How does a small protein grip a surface that is part grease and part polar edge? The site on this bacterial acetyltransferase places isoleucines and prolines beside charged side chains and the exposed backbone of a strand. A binder has to cover the nonpolar parts while finding partners for the polar groups it takes away from water.

The target sequence: MIHKFNDITPEISEDVFLAPDCQIIGNVKIGKGSSIWFNTTLRGDIGPINIGEYTNIQDNSVVHIDSNFPVIIGNRVTVGHNAIIHGCEIADNCLIGMGAIILNGAKIGESCLIGAGTLITENKIIPPYSLVIGVPGRIVRNLTEEEIEKLKNSAKEYYNLSKKYLLK

The starting design, a 68-residue minibinder: GRTLGSLSAAEKRRLFRSARAYARVYEPGISEDELAPILAAIVLRGLGDMQEVVDFIDRKIEEIRARR

Here is the predicted structure of the unmutated complex.
Amino acid sequence: MIHKFNDITPEISEDVFLAPDCQIIGNVKIGKGSSIWFNTTLRGDIGPINIGEYTNIQDNSVVHIDSNFPVIIGNRVTVGHNAIIHGCEIADNCLIGMGAIILNGAKIGESCLIGAGTLITENKIIPPYSLVIGVPGRIVRNLTEEEIEKLKNSAKEYYNLSKKYLLK
Amino acid sequence: GRTLGSLSAAEKRRLFRSARAYARVYEPGISEDELAPILAAIVLRGLGDMQEVVDFIDRKIEEIRARR
């Protein structure tokens, strides 16, 4: 469901799948070809949430901001099930593993793989092409070219799946 | 931590590309005169573990900030 807040209505681009039970509140922008899955909340009440193109936010996830900590999620990003994305920036082509938690002021560089259940603490900067695992998250190594390609394929697969839901 | 000497050529290129990108996000105004010595020191110390590289860059940038 889409909710107006403080006279701001979410701006949803074309070709976007919104699951019927997702909640999208206030200052939220969603780019072309993106998808928001079941039981997911995007709450842009005290600041903005900007989601790029061909990005998927999977089931049971929470995206919320804080004062002076907007959420910016780039293009072709996969956010796995049950993730918490709070006041942070995620560059293009990342995969955020299911159950990961990313806190205020964190900045995730392009083409990163954040492992399932990983905690990215406040104001942490992750260089591009990083594999990050743990609580708290640590950079294990750079991704290989093959792994970077798999991240791109993940976003494409979810876009194609979302198209099937739009045709229903 | 892995040493720089244990990395393939492709791994080294990715490491330094990531190191440069990290430094510019951490300190957007960093000049090449400030960045190049940091990268050279990574080579001289043989750092091949990206977390150690990040920690090293953090320390060097904080030194730069303290001089401003």

All structures and outcomes here reflect how a prediction model sees the interface, and none comes from the bench.

At the start, the binder's first helix lies along the target from Ile125 to Tyr129 and reaches Asn142 and Glu145. Its third helix meets Pro127, Arg138 and Ile139. Each round makes one mutation in the parent, meaning the best design so far.

Problem: What does V54I, one extra carbon in the binder's third helix, do?

Solution: It underperforms the starting design in silico. Val54 rests against the target's Pro127, but with isoleucine the binder has no reliably predicted placement. The space may be too snug for a longer branch. Valine stays.

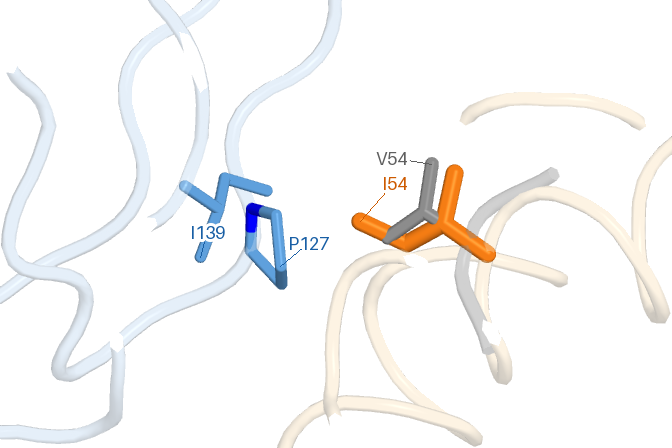
V54I beside the target's Pro127 and Ile139, with the old side chain gray, the new one orange and target residues blue. Each close-up shows one of several predicted models, with close polar atoms joined by dashes; the text follows the consensus of the predictions, so the two can differ.

Problem: How does D49F fare in the loop leading into that helix?

Solution: This mutation underperforms in silico. The binder's Asp49 only grazes the target's Ile139, and phenylalanine leaves the docking uncertain. An exposed loop position may suit a small charged group better than an oily ring.

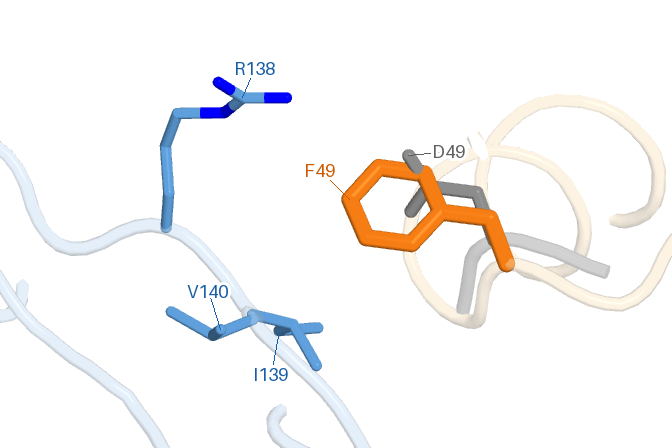
D49F with the target's Arg138, Ile139 and Val140.

Problem: What happens when Q51N shortens an amide side chain in the third helix?

Solution: The variant runs level with the parent in silico. Gln51 lies against the target's Arg138 and Ile139 and hydrogen bonds to the Ile139 backbone. Asparagine lets go of Arg138 but keeps the rest, suggesting that Ile139 is the more important partner. The parent keeps glutamine.

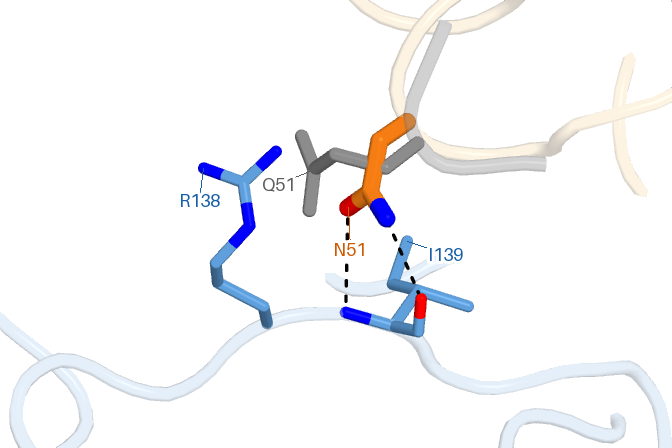
Q51N next to the target's Arg138 and Ile139.

Problem: R17E reverses a charge on the first helix. How does the design respond?

Solution: It outperforms the parent in silico. Arg17 simply leans on the target's Tyr129, whereas glutamate both leans on it and forms a hydrogen bond. The binder's Arg14 now settles against the same ring. A carboxylate is a good acceptor for a tyrosine hydroxyl, which plausibly explains the gain. R17E is carried forward.

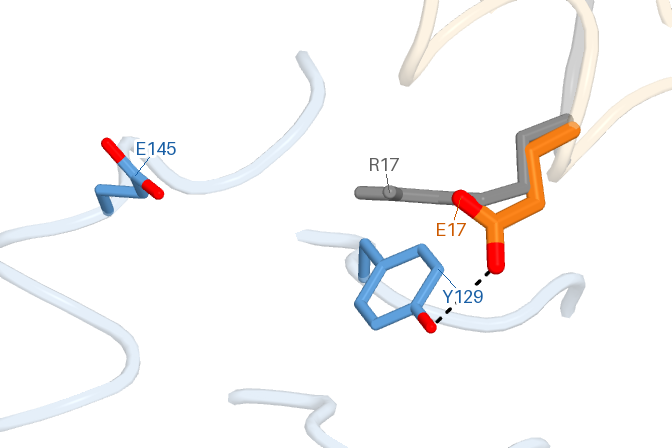
R17E with the target's Tyr129 and Glu145.

Problem: What does D49L, an aliphatic side chain in the loop, bring?

Solution: The result underperforms the new parent in silico. Aspartate brushes the target's Ile139, while leucine finds no lasting partner. The binder's Val54, which touches Ile139 in this parent, also loses that contact. Leucine seems to add greasy surface without burying it against the target.

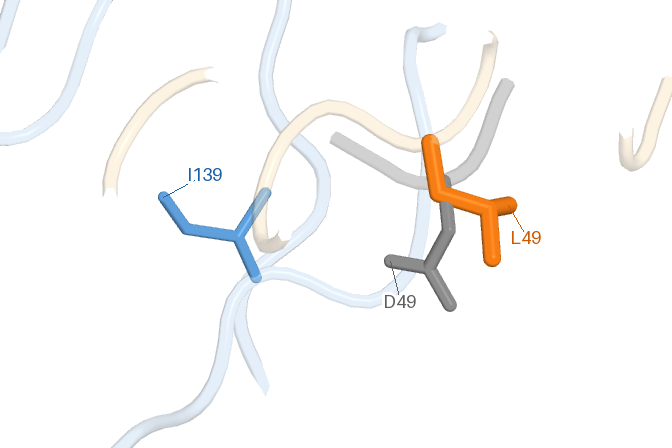
D49L near the target's Ile139.

Problem: How does A10R play out near the start of the first helix?

Solution: Arginine underperforms alanine in silico. Ala10 has no consistent contact with the target, and Arg10 only skims Glu145, without a salt bridge. Farther along, the binder's Val25 picks up the target's Lys107. These changes do not account for the decline, and alanine remains.

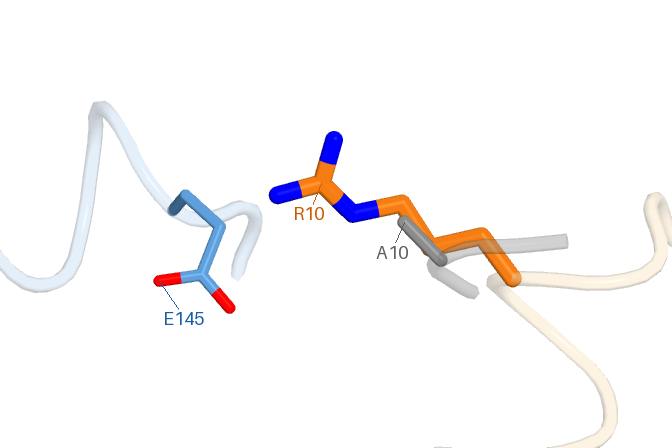
A10R and the target's Glu145.

Problem: What follows when Q51E turns the third helix's amide into an acid?

Solution: In silico, it underperforms the parent. Glu51 forms a salt bridge with the target's Arg138 and retains a hydrogen bond to the Ile139 backbone, and the binder's Ser18 gains contact with Pro128. However, neither residue 51 nor Val54 nestles against Ile139 any longer. Since asparagine keeps its Ile139 packing and holds level, that packing may be worth more than the new ion pair.

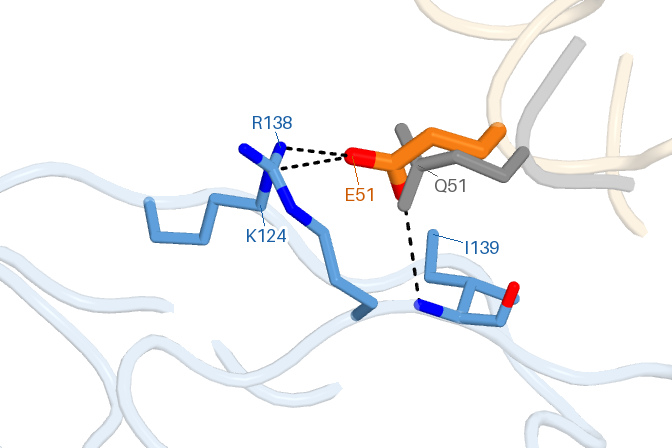
Q51E among the target's Lys124, Arg138 and Ile139.

Problem: What is the effect of E17M on the first helix?

Solution: It underperforms by a wide margin in silico. Methionine still lies against the target's Tyr129, but glutamate's hydrogen bond is gone. Arginine also offers contact without that bond, so both comparisons point to the polar interaction as the useful feature.

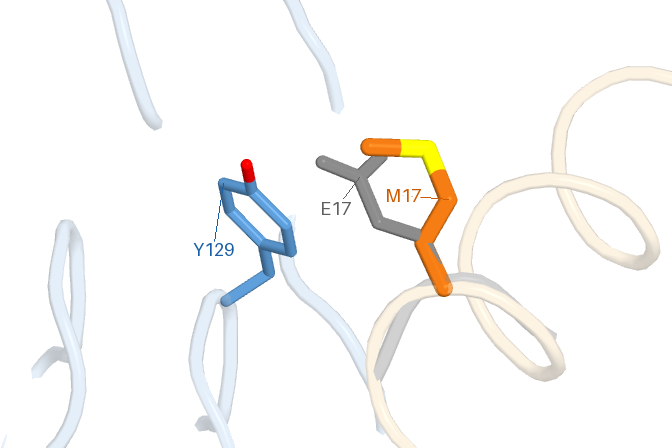
E17M against the target's Tyr129.

Problem: V54A trims a side chain in the third helix. What comes of it?

Solution: The trimmed design falls far behind the parent in silico. Val54 spans the target's Pro127 and Ile139, and with alanine the model cannot settle on a binding arrangement. A lone methyl group probably leaves a gap between those nonpolar neighbors.

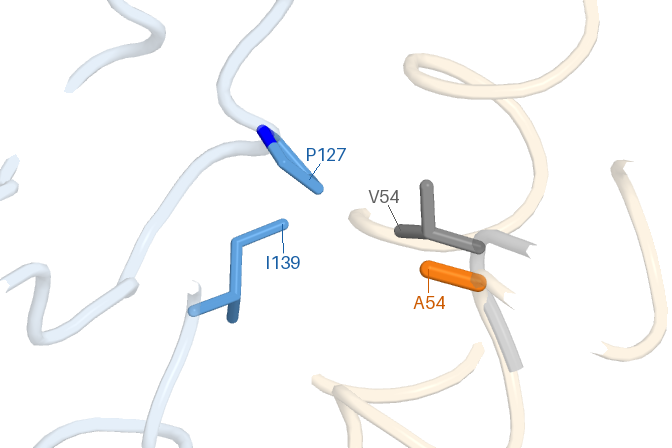
V54A with the target's Pro127 and Ile139.

Problem: How does Y26I, a branched chain in place of a ring, compare on the first helix?

Solution: It underperforms heavily in silico. Both tyrosine and isoleucine touch the target's Ile125, so the contacts alone do not explain the drop. The broad ring may cover Ile125 better, or the helix may be less comfortable with a side chain that branches so near the backbone.

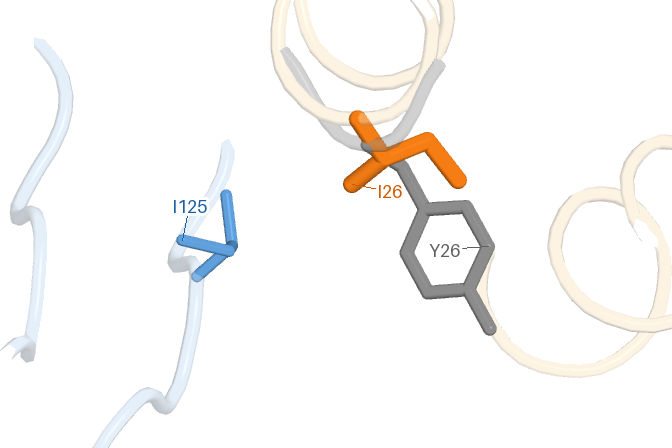
Y26I beside the target's Ile125.

Problem: What happens when V54G removes the side chain altogether?

Solution: Glycine greatly underperforms valine in silico. The parent's contacts with the target's Pro127 and Ile139 give way to an uncertain complex, and glycine may also loosen the helix. With isoleucine and alanine losing too, this position appears to need a close match in size.

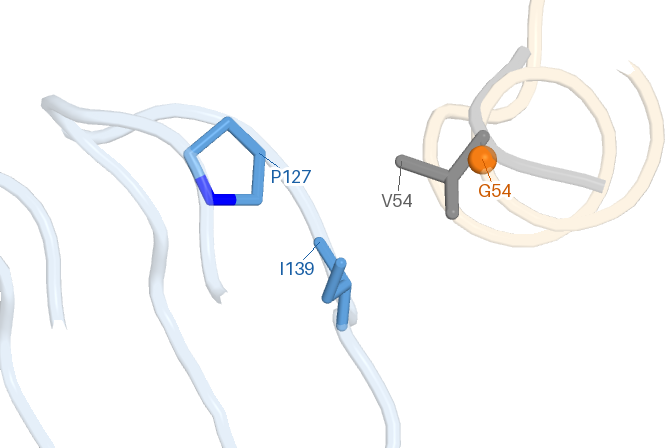
V54G with the target's Pro127 and Ile139.

Problem: What does A21Q do in the middle of the first helix?

Solution: It underperforms sharply in silico. Glutamine touches the target's Pro128, as alanine does, but the binder's Val54 loses Ile139. One reading is that the longer side chain props the binder up, disturbing the fit of its third helix.

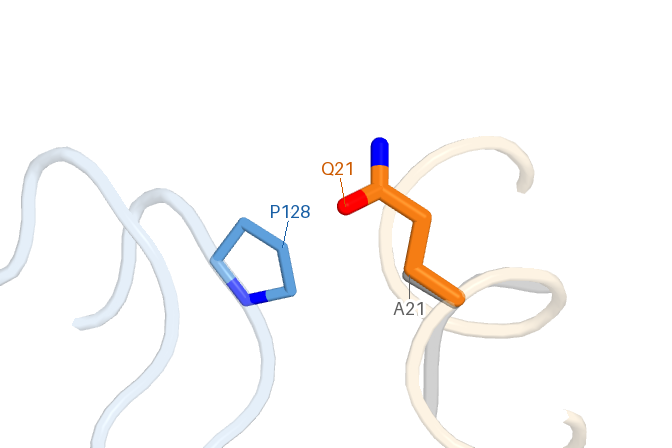
A21Q against the target's Pro128.

Problem: How does S18Q, a longer polar side chain on the same helix, fare?

Solution: The mutant trails the parent by a long way in silico. Ser18 hydrogen bonds to the backbone of the target's Pro128, while the glutamine version yields no dependable model of the complex. Glutamine can donate a hydrogen bond too, but probably overshoots a partner this close.

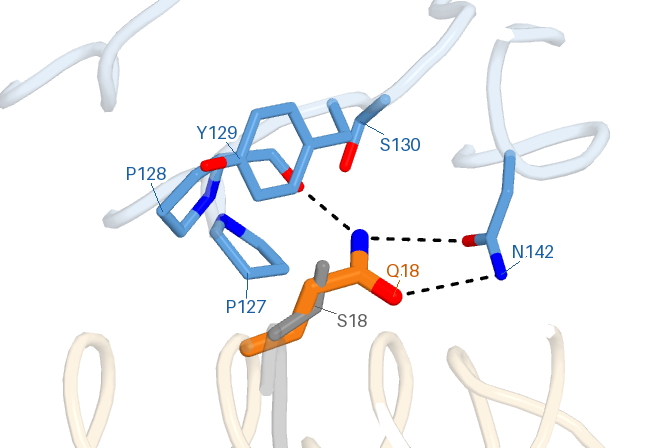
S18Q with the target's Pro127, Pro128, Tyr129, Ser130 and Asn142.

Problem: What about S18Y, which puts the hydroxyl on a ring?

Solution: It underperforms severely in silico. The predicted docking again becomes unreliable, so nothing can be said to replace serine's bond to the target's Pro128. Both substitutions suggest a cramped spot where the donor must be short.

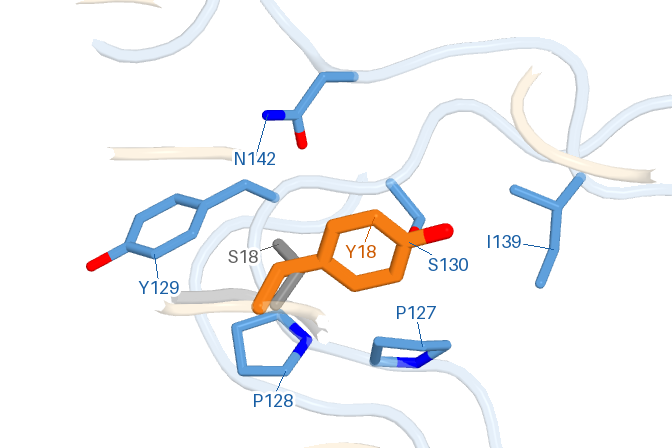
S18Y with the target's Pro127, Pro128, Tyr129, Ser130, Ile139 and Asn142.

Problem: V43D places a charge in a binder loop. What is the result?

Solution: It outperforms the parent in silico. Neither valine nor aspartate has a persistent contact with the target, so the interface offers no explanation. Aspartate may suit the loop's shape or its exposure to water. V43D joins R17E in the parent.

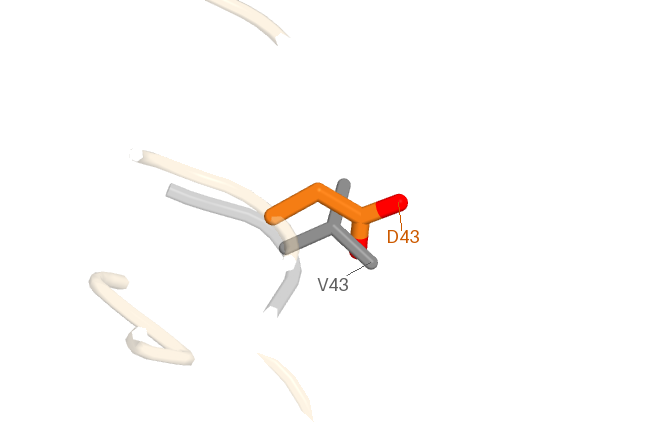
V43D, with no target residue close enough to be drawn.

Problem: How does D49L behave with Asp43 now in place?

Solution: It underperforms in silico, this time by a large margin. Neither Asp49 nor Leu49 holds on to the target in this background. Aspartate may therefore be serving the binder's own loop, or contributing a longer-range attraction to the target's Arg138.

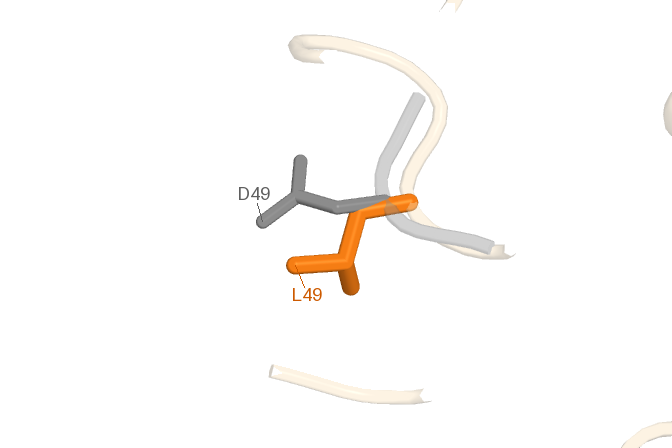
D49L in the Asp43 background, with no target residue near enough to show.

Problem: What does G46K do to this loop?

Solution: It strongly outperforms the parent in silico. Lys46, like the glycine before it, makes no steady contact with the target, but the interface shifts. The binder's Asp49 and Met50 now lie against the target's Val140, and Met50 forms a backbone-to-backbone hydrogen bond with it. In exchange, Met50 leaves Pro127 and the binder's Ser18 gives up a hydrogen bond to Asn142. Replacing flexible glycine may favor a loop shape that fits the target's strand. G46K is carried forward.

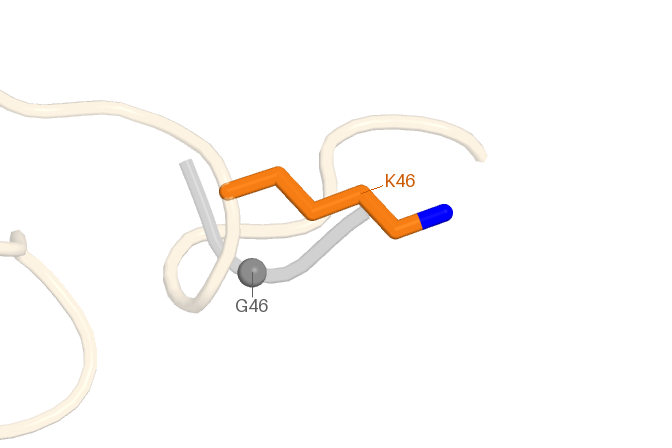
G46K, with the old binder laid onto the new pose and no target residue close enough to be drawn.

Problem: How does L15V, a smaller nonpolar residue in the first helix, compare?

Solution: It roughly matches the parent in silico. Residue 15 hydrogen bonds to the target's Asn142 through its own backbone, which valine does as well as leucine. The binder's Met50 gains a backbone bond with Ile139, to no clear benefit. Leucine is retained.

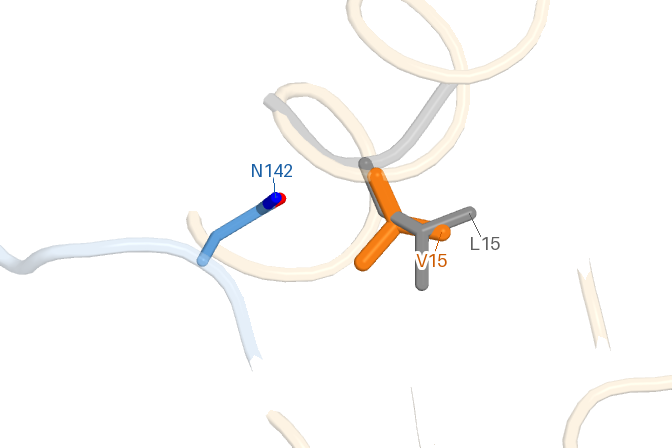
L15V near the target's Asn142.

Problem: What happens with D49S, a small neutral residue in the loop?

Solution: Serine underperforms aspartate in silico. In this parent, Asp49 forms a salt bridge with the target's Arg138 and sits against Val140, whereas serine only brushes Ile139 and Val140. Every replacement tried here removes the negative charge and loses ground, suggesting that the charge matters even in parents without the salt bridge.

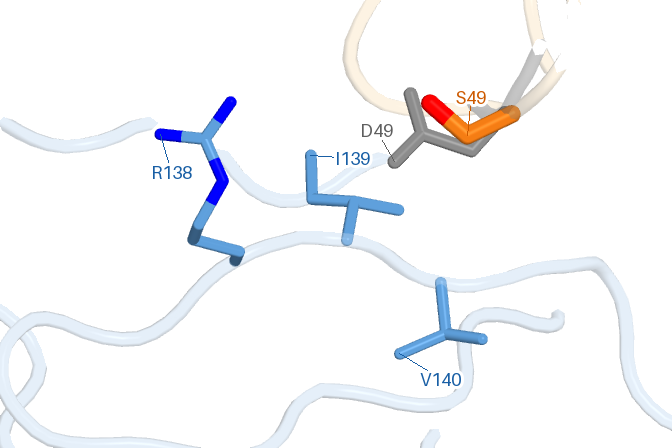
D49S with the target's Arg138, Ile139 and Val140.

The best design overall carries R17E, V43D and G46K. It far outperforms the starting design in silico, and its interface is predicted with confidence.

Its sequence: GRTLGSLSAAEKRRLFESARAYARVYEPGISEDELAPILAAIDLRKLGDMQEVVDFIDRKIEEIRARR

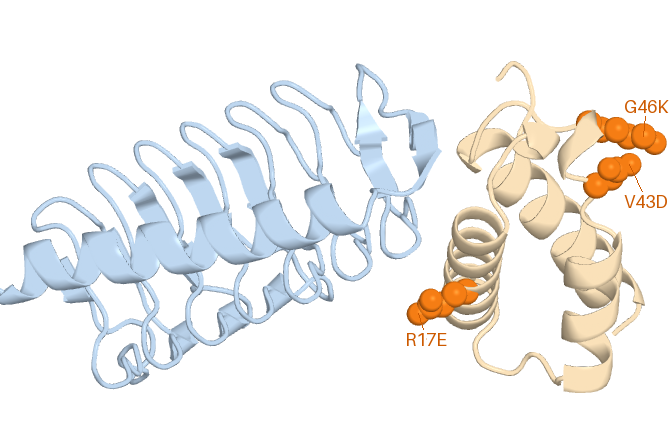
The final complex, with the target pale blue, the binder pale orange and the side chains that differ from the start as orange spheres.

So what does this target want? Along its Ile125 to Tyr129 stretch, the predictions favor a close-lying helix. That means a short hydrogen bond donor at binder position 18 and a small residue at 21 for Pro128, tyrosine at 26 over Ile125, and glutamate at 17 for Tyr129. The binder's Arg14, Tyr22 and Val25 also carry the modelled interface, though no round tests them.

Along the target's strand from Arg138 to Arg141, the predictions favor aspartate at binder position 49, backbone pairing through Met50, a neutral amide at 51, and valine at 54 between Pro127 and Ile139. The loop leading there does better with Asp43 and Lys46, although neither grips the target directly. The predictions disfavor bulk at 18 and 21, resizing Val54, losing the acid at 17 or 49, and trading packing on Ile139 for a salt bridge.